# Fitting an antibody to the helical surface of GpW

A helical surface that mixes charged, polar and aliphatic groups poses a double problem: a partner must cover the hydrocarbon while leaving the polar groups satisfied. GpW from *Desulfoluna spongiiphila* presented such a surface to an antibody Fv. All structures and changes in binding described here came from computation, not measurement.

Target: MAYTQDDLSAVQTAIISLATGKRVVRVMLSSGKTIEYDTAGLKDLKTLRSEIQAELNAAAGKRRFFRTVTSKGL

Starting Fv: VH: DVKLVESGGGLVKLGGSLKLSCAASGFTFSSYAMSWVRQTPEKRLELVATIGSSGIFTYHPDTMKGRFTISRDNAKNTLYLQMSSLKSEDTALYYCARFSLSPDYFEAYWGQGTTLTVSS VL: DVVMTQTPLSLPVSLGDPASISCRSSQSFLDINGNTNLHWYLQKPGQSPKLLIYKVSNRASGVPDKFSGSGSGTDFTLKISRVEAEDQGVYFCSQQFGFIITFGGGTKLEIK

This is the structural model for those sequences.
């Protein structure tokens, strides 16, 4: 169920495709889910991008904060 | 060291087909998206296709759709480009590339390229 | 579709002089972190392209500080403070949007 970097890239690809003239895009996530968006769904697609990015950031932040004790607490 | 080595280029007649390969080494191939980029005789660079790390997601620009198919075999660390219905405008140097975008950084690796010449 | 327009297409420069190359995109786009994923490559004669600048203004590893990038929105500039013979080649700007990668038409820099 975890999002991947490919999921982020796929969603970003879909966003710019809609923004530059595609009428409909289909996004297949690494989970196997396929979701179809048209231009009216662009905001929902951007919301999905934000959710994916937040999960990827949280995963990266957990590893960094485990070993990064001092650089930000100076 | 990241190494990308393309092969399979050559001389092909109009309407013909050809499959390009790119052998990857020096990195965990299955962790990275990969691209084919071509350089025309006029030196213009054009994306041909991009494939996600697992091979599930592919992207082809509209000008490439229907004629070119990107694929990968992660067990063999190999990227492919199947080309069909070749036209004279497909004459180019074809690069295998890894474009690795992260929030704070970016890396780009290119092979040496393999030449496709489409003759009448 | 996002179009990248470079100017000039040909840039003859005297040895030791500064050089400036412009890249304009048809659409302004920031990623969710507020970054513009605009990159510059140099392709020297007979070689593959090499990354020079990434994300507008960051020099890639091993790139001399005479190369600098700037810009925002749709307008971006690569500057070379002092051109040397080894700087000859074709310069490309590029933007990345997920799996989509676009390139400018290239600027050929030559010592005149």
């Amino acid at each position: 169920m975890a999002y991947t970097q490919d999921d982020l890239s796929a969603v970003q690809t879909a966003i710019i495709s809609l923004a530059t003239g595609k009428r409909v895009v289909r996004v297949m996530l690494s989970s196997g889910k396929t979701i179809e968006y048209d231009t009216a769904g662009l905001k929902d697609l951007k919301t999905l991008r934000s959710e994916i990015q937040a999960e990827l950031n949280a995963a990266a932040g957990k590893r960094r904060f485990f070993r990064t004790v001092t650089s930000k607490g100076l | 060291d990241v190494k990308l080595v393309e092969s399979g280029g050559g001389l092909v007649k109009l309407g013909g087909s050809l499959k390009l390969s790119c052998a990857a080494s020096g990195f965990t191939f299955s962790s990275y998206a990969m691209s084919w980029v071509r350089q025309t005789p006029e030196k213009r660079l054009e994306l041909v296709a991009t494939i996600g790390s697992s091979g599930i997601f592919t992207y082809h620009p509209d000008t490439m759709k229907g004629r070119f198919t990107i694929s990968r075999d992660n067990a063999k660390n190999t990227l492919y480009l199947q080309m069909s219905s070749l036209k004279s405008e497909d004459t180019a140097l074809y690069y295998c590339a890894r474009f690795s975008l992260s929030p704070d950084y970016f890396e780009a690796y290119w092979g040496q390229g393999t030449t496709l010449t489409v003759s009448s | 579709d996002v179009v990248m327009t470079q100017t000039p297409l040909s840039l003859p420069v005297s040895l030791g002089d500064p050089a400036s190359i412009s890249c304009r995109s048809s659409q302004s786009f920031l990623d969710i972190n507020g970054n513009t994923n605009l990159h510059w490559y140099l392709q020297k004669p007979g070689q593959s392209p090499k990354l020079l600048i990434y994300k507008v203004s960051n020099r890639a590893s091993g790139v001399p500080d005479k190369f600098s990038g700037s810009g925002s929105g749709t307008d971006f500039t690569l500057k070379i403070s002092r051109v040397e013979a080894e700087d000859q080649g074709v310069y490309f700007c590029s933007q990345q949007f997920g799996f989509i990668i676009t390139f400018g038409g290239g600027t050929k820099l030559e010592i005149k």

Antibody residues are marked HC (heavy chain) or LC (light chain), and unmarked residues belong to GpW. Numbering is sequential along each chain. Every candidate was made from the incumbent, the best design so far.

## 1. HC Leu101His and LC Phe99Leu

HC Leu101 grazed Gln5, while LC Phe99 lay against Asp6, Ser9 and Ala10, its backbone hydrogen-bonded to Thr13. The mutations were predicted to impair binding severely. No reliable pose emerged, so contacts could not explain the loss.

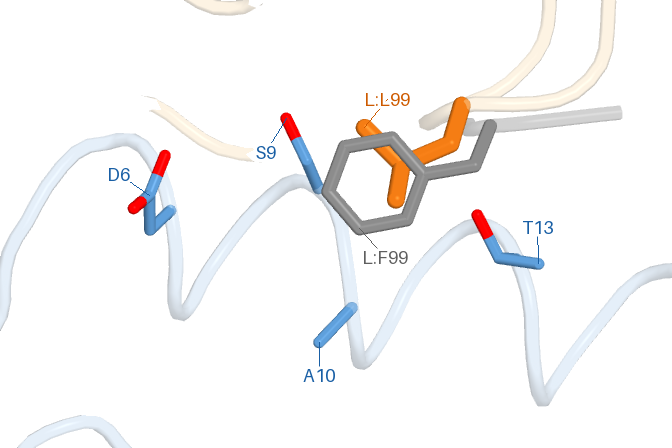
LC Phe99Leu is shown with the old side chain gray, the new one orange, and target residues Asp6, Ser9, Ala10 and Thr13 blue. Here and below, any dashes link polar atoms that lie close in one sampled model; the description keeps to bonds found in a majority of the models.

## 2. HC Ser54Lys and LC Ile100Leu

The backbone of HC Ser54 hydrogen-bonded to Asp6, and LC Ile100 rested on Thr13 and Ile16. Predicted to bind more tightly, this candidate became the incumbent. Both new residues made only glancing contact, but LC Gln27 now met Thr20 and the LC Phe97 backbone bonded to Thr13. The benefit may have been indirect, and neither mutation could be credited alone.

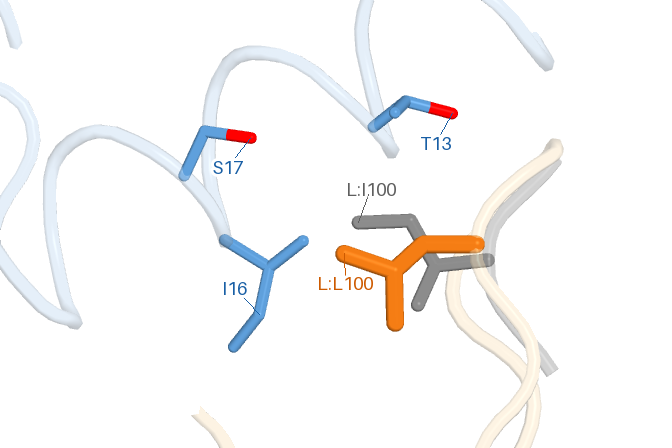
LC Ile100Leu is shown beside Thr13, Ile16 and Ser17.

## 3. HC Gly52Arg

HC Gly52, in CDR-H2, scarcely reached Asp6. With arginine there, the Fv was predicted to bind far more weakly. The arginine formed a salt bridge with Asp6 and a hydrogen bond to the Met28 backbone, but HC Phe57 lost its packing against Asp6, Ala10 and Leu29. Accommodating the bulk probably cost more than the polar contacts returned.

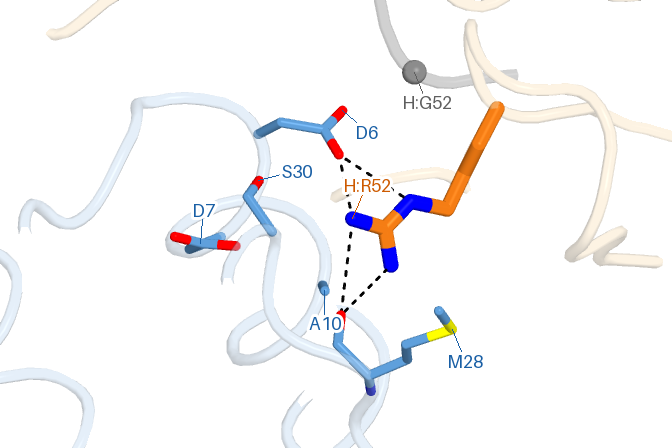
HC Gly52Arg is shown among Asp6, Asp7, Ala10, Met28 and Ser30.

## 4. HC Ile56Tyr and LC Phe99Met

HC Ile56 leaned on Ser30, and LC Phe99 covered Asp6, Ser9, Ala10 and Thr13. The pair was predicted to impair binding. Tyrosine kept the Ser30 contact; methionine made backbone hydrogen bonds to Ser9 and Thr13 but packed only against Ser9. A flexible chain may have covered the helix less well than a flat ring.

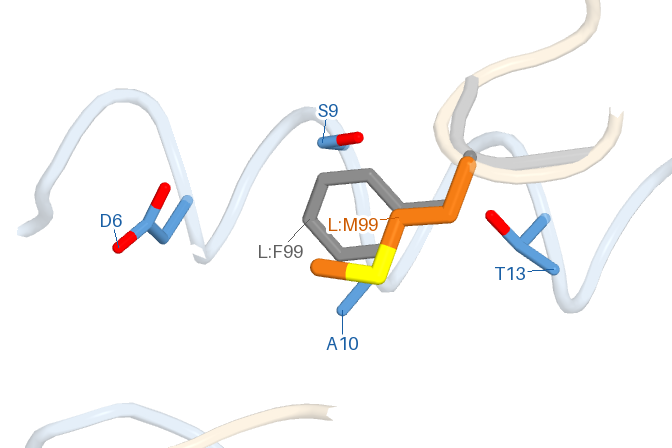
LC Phe99Met is shown with Asp6, Ser9, Ala10 and Thr13.

## 5. HC Gly52Pro and HC Ser53Asn

HC Gly52 brushed Asp6, which HC Ser53 held through backbone and side-chain hydrogen bonds. The candidate was predicted to bind more weakly. Asparagine kept only the backbone bond, proline added little, and HC Phe57 again lost packing. These losses apparently outweighed new light-chain contacts with Leu8, Thr13 and Ile15.

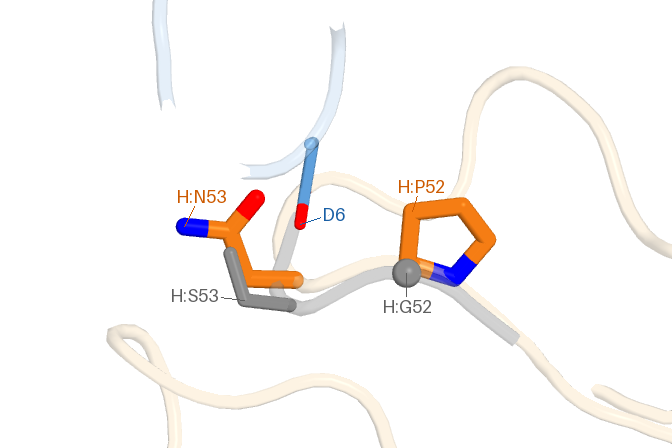
HC Gly52Pro and HC Ser53Asn are shown near Asp6.

## 6. HC Ser53Trp

Here the serine bonded to Asp6 was replaced on its own. Tryptophan was predicted to impair binding. It preserved both kinds of hydrogen bond and added packing against Thr4 and Asp6, so the contacts did not account for the result.

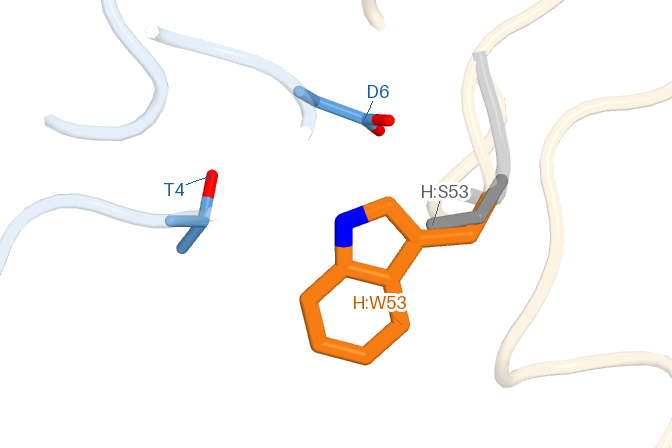
HC Ser53Trp is shown beside Thr4 and Asp6.

## 7. HC Lys54Gln

HC Lys54 made only marginal contact with Asp6. Predicted binding was essentially unchanged, and the incumbent kept its lysine. Glutamine was equally peripheral, suggesting that a positive charge mattered little here.

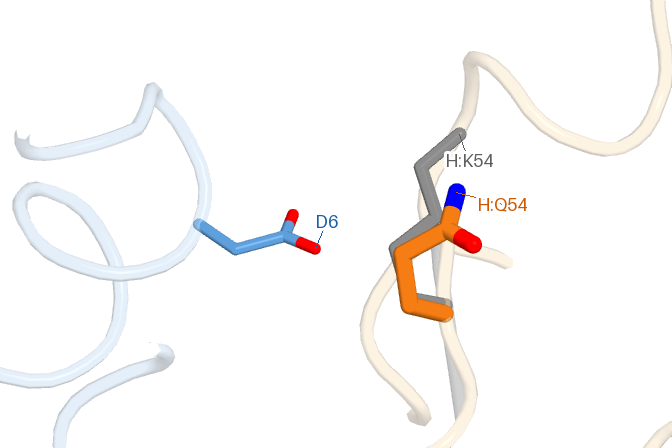
HC Lys54Gln is shown with Asp6.

## 8. LC Asp31Tyr and LC Phe97Tyr

LC Asp31 skimmed Gln12, while LC Phe97 packed against Ile16 and bonded through its backbone to Thr13. The candidate was predicted to bind about as well and was not adopted. LC Tyr31 found no lasting contact, whereas LC Tyr97 covered Gln12, Ile15 and Ile16 and hydrogen-bonded to Arg49. Losing the Thr13 bond, and one between LC Asp1 and Thr20, may have offset those gains.

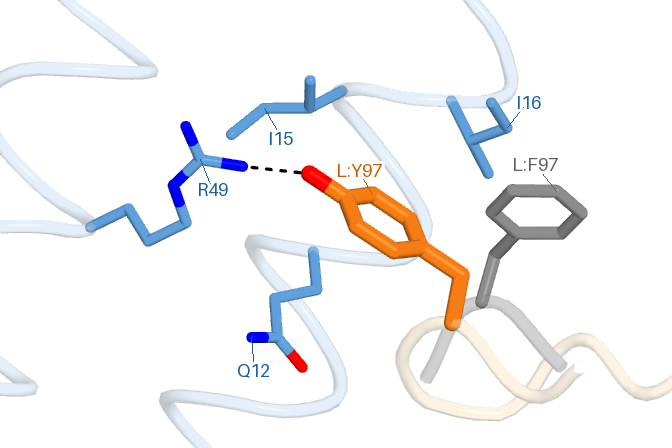
LC Phe97Tyr is shown among Gln12, Ile15, Ile16 and Arg49.

## 9. LC Ile32Val

LC Ile32, in CDR-L1, sat against Arg49, Ser50 and Gln53. Shortening it by one carbon was predicted to improve binding, giving a new incumbent. Valine still met Arg49 and Gln53, while LC Phe29 gained packing against Ile15 and the LC Leu30 backbone bonded to Arg49. The smaller side chain probably let the loop settle closer.

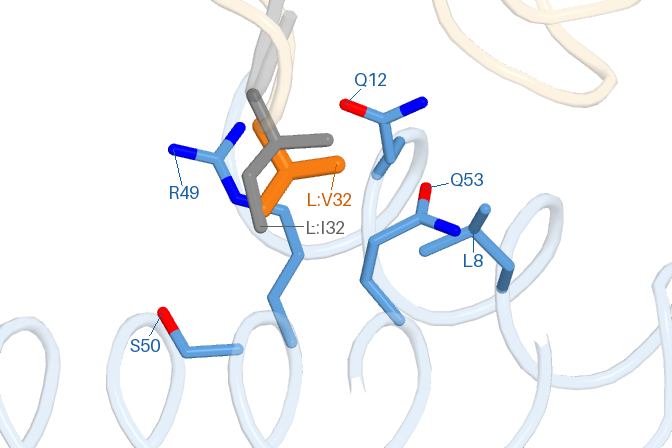
LC Ile32Val is shown with Leu8, Gln12, Arg49, Ser50 and Gln53.

## 10. LC Phe29Ile and LC Leu30His

LC Phe29 covered Ile15 and Ile16, and LC Leu30 supplied the backbone bond to Arg49. Replacing both was predicted to impair binding greatly. Neither new residue stayed in contact, LC Gln27 left Ile16, and LC Phe97 lost its Thr13 bond. Removing the ring from this hydrophobic patch was a plausible cause, though the histidine may have contributed.

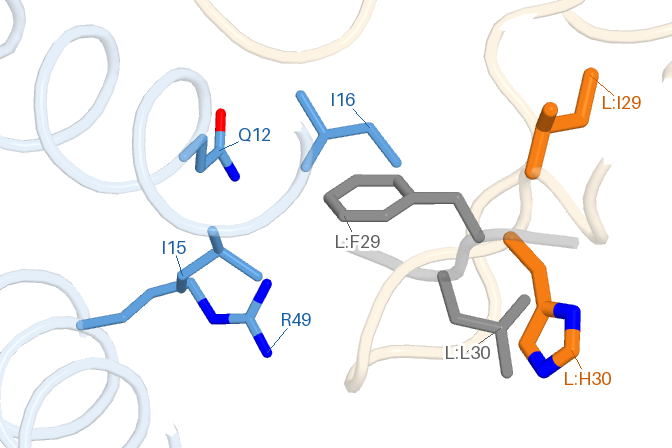
LC Phe29Ile and LC Leu30His are shown with Gln12, Ile15, Ile16 and Arg49.

## 11. HC Ser53Lys and LC Phe99Pro

HC Ser53 and LC Phe99 both engaged Asp6, the latter also reaching Ser9, Ala10 and Thr13. The candidate was predicted to bind much more weakly and could not be placed reliably on the target. Proline lacks both an aromatic ring and a backbone NH and may have disrupted CDR-L3, but its effect was not separated from the lysine's.

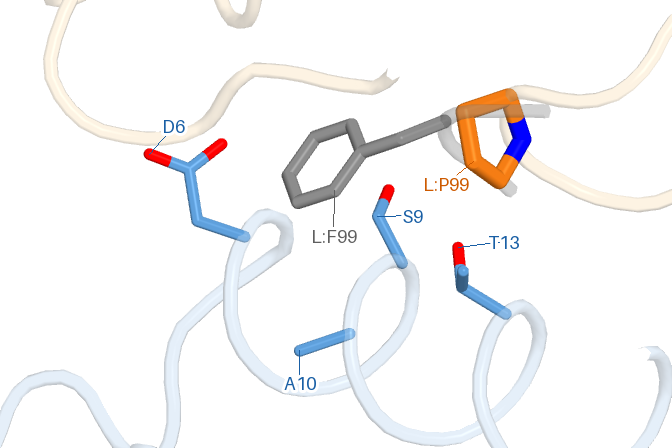
LC Phe99Pro is shown beside Asp6, Ser9, Ala10 and Thr13.

## 12. HC Tyr59Ser and LC Gly98Arg

HC Tyr59 rested on Thr13, and LC Gly98 lightly touched Ser9, Gln12 and Thr13. These mutations were predicted to impair binding sharply, and the pose was uncertain. Arginine may have crowded the helix, or serine may have left Thr13 poorly covered.

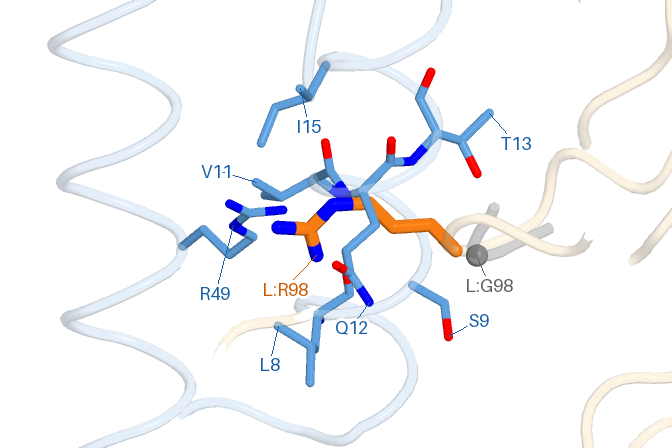
LC Gly98Arg is laid onto the earlier design's pose, with Leu8, Ser9, Val11, Gln12, Thr13, Ile15 and Arg49.

## 13. HC Phe57Ile and HC Leu101Ile

HC Phe57 spanned Asp6, Asp7 and Ala10 on the helix as well as Met28, Leu29 and Ser30; HC Leu101 grazed Gln5. The candidate was predicted to bind more tightly and replaced the incumbent. HC Ile57 kept all the ring's partners except Asp7, and HC Ile101 remained peripheral. HC Ile56 regained Ser30, and the LC Leu100 backbone bonded to Thr13. The more compact HC Ile57 may have eased the fit, although neither mutation was tested alone.

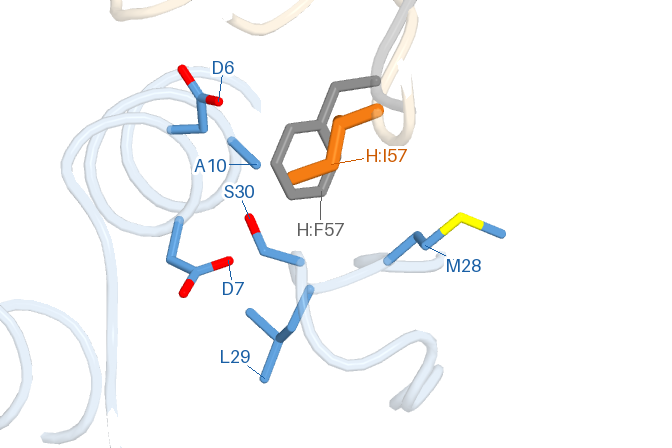
HC Phe57Ile is shown among Asp6, Asp7, Ala10, Met28, Leu29 and Ser30.

## 14. HC Gly52Asp

HC Gly52 still lay at the edge of contact with Asp6. Aspartate was predicted to impair binding. It pressed a negative charge against Asp6, and HC Ile57 lost Ser30. Repulsion probably contributed, but arginine had fared badly too, pointing to limited room as the shared problem.

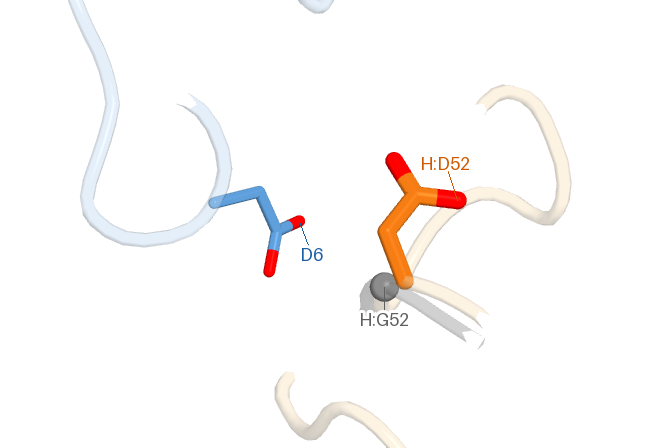
HC Gly52Asp is shown next to Asp6.

## 15. LC Phe97Gln

LC Phe97 held Thr13 through its backbone and Ile16 through packing. The glutamine candidate was predicted to bind far more weakly. It hydrogen-bonded to Gln12 and still met Ile16, but the Thr13 bonds disappeared, as did contacts of LC Asp1, LC Val2 and HC Ile57. Since tyrosine had been tolerated, an aromatic ring probably helped seat this region.

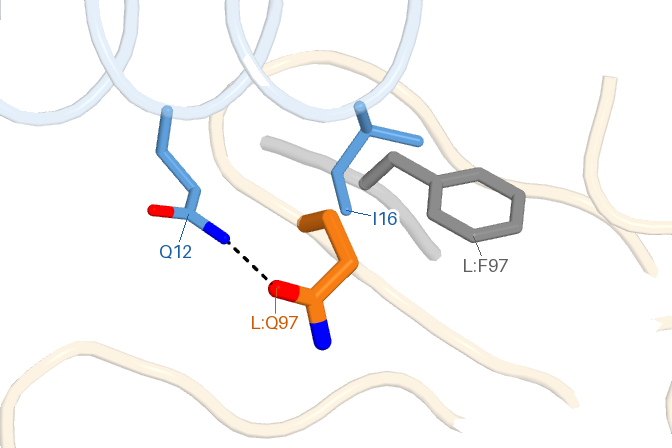
LC Phe97Gln is shown with Gln12 and Ile16.

## 16. LC Leu30Tyr

LC Leu30 engaged Arg49 through its backbone. Tyrosine left predicted binding about the same, and the incumbent stood. The bond persisted, consistent with a contact that depended little on which of these side chains was present.

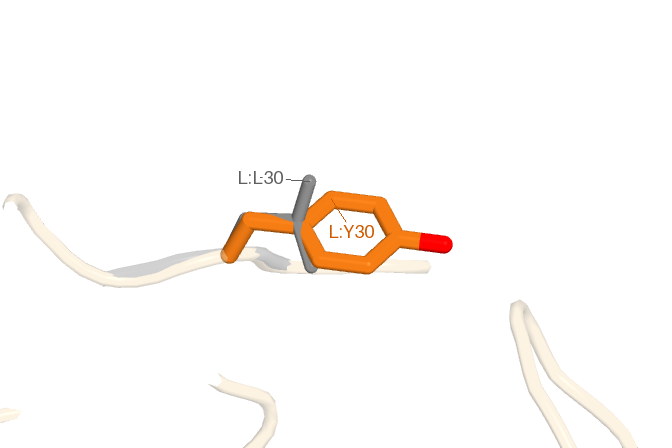
LC Leu30Tyr is shown, with no target residue near enough to be drawn.

## The final design and the preferences of GpW

Candidate 13 was the best overall and was predicted to bind far more tightly than the starting Fv. It carried HC Ser54Lys, HC Phe57Ile, HC Leu101Ile, LC Ile32Val and LC Ile100Leu.

Final Fv: VH: DVKLVESGGGLVKLGGSLKLSCAASGFTFSSYAMSWVRQTPEKRLELVATIGSKGIITYHPDTMKGRFTISRDNAKNTLYLQMSSLKSEDTALYYCARFSISPDYFEAYWGQGTTLTVSS VL: DVVMTQTPLSLPVSLGDPASISCRSSQSFLDVNGNTNLHWYLQKPGQSPKLLIYKVSNRASGVPDKFSGSGSGTDFTLKISRVEAEDQGVYFCSQQFGFLITFGGGTKLEIK

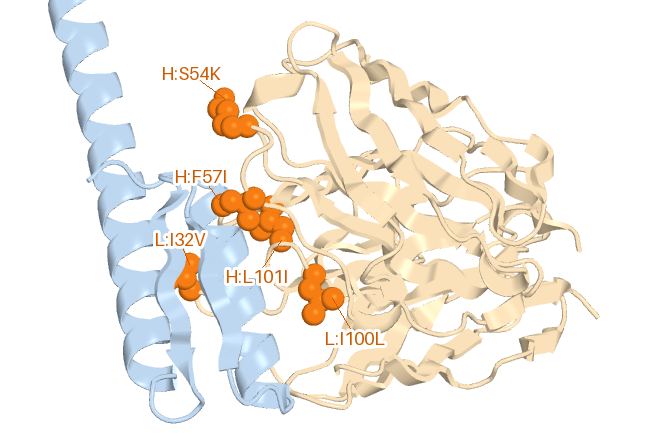
The final complex is shown with GpW pale blue, the Fv pale orange, and side chains that differ from the start as orange spheres.

The predictions favored aromatic cover along the helix from Asp6 to Ile16: LC Phe99 over Asp6, Ser9 and Ala10, HC Tyr59 on Thr13, LC Phe97 on Ile16, and LC Phe29 on Ile15 and Ile16. Of these, only LC Phe97 was tested alone. On the flanks they favored compact branched side chains, with LC Val32 against Arg49 and Gln53 and, less certainly, HC Ile57 between the helix and the Met28 strand.

The favored polar contacts were the small HC Ser53 at Asp6 and light-chain backbone bonds to Thr13, Thr20 and Arg49; a salt bridge from HC Asp62 to Lys22 was present but untested. The predictions disfavored stripping out the central rings, enlarging HC Ser53, or replacing HC Gly52 and perhaps LC Gly98. Even a new salt bridge to Asp6 was a poor trade when neighboring packing was lost.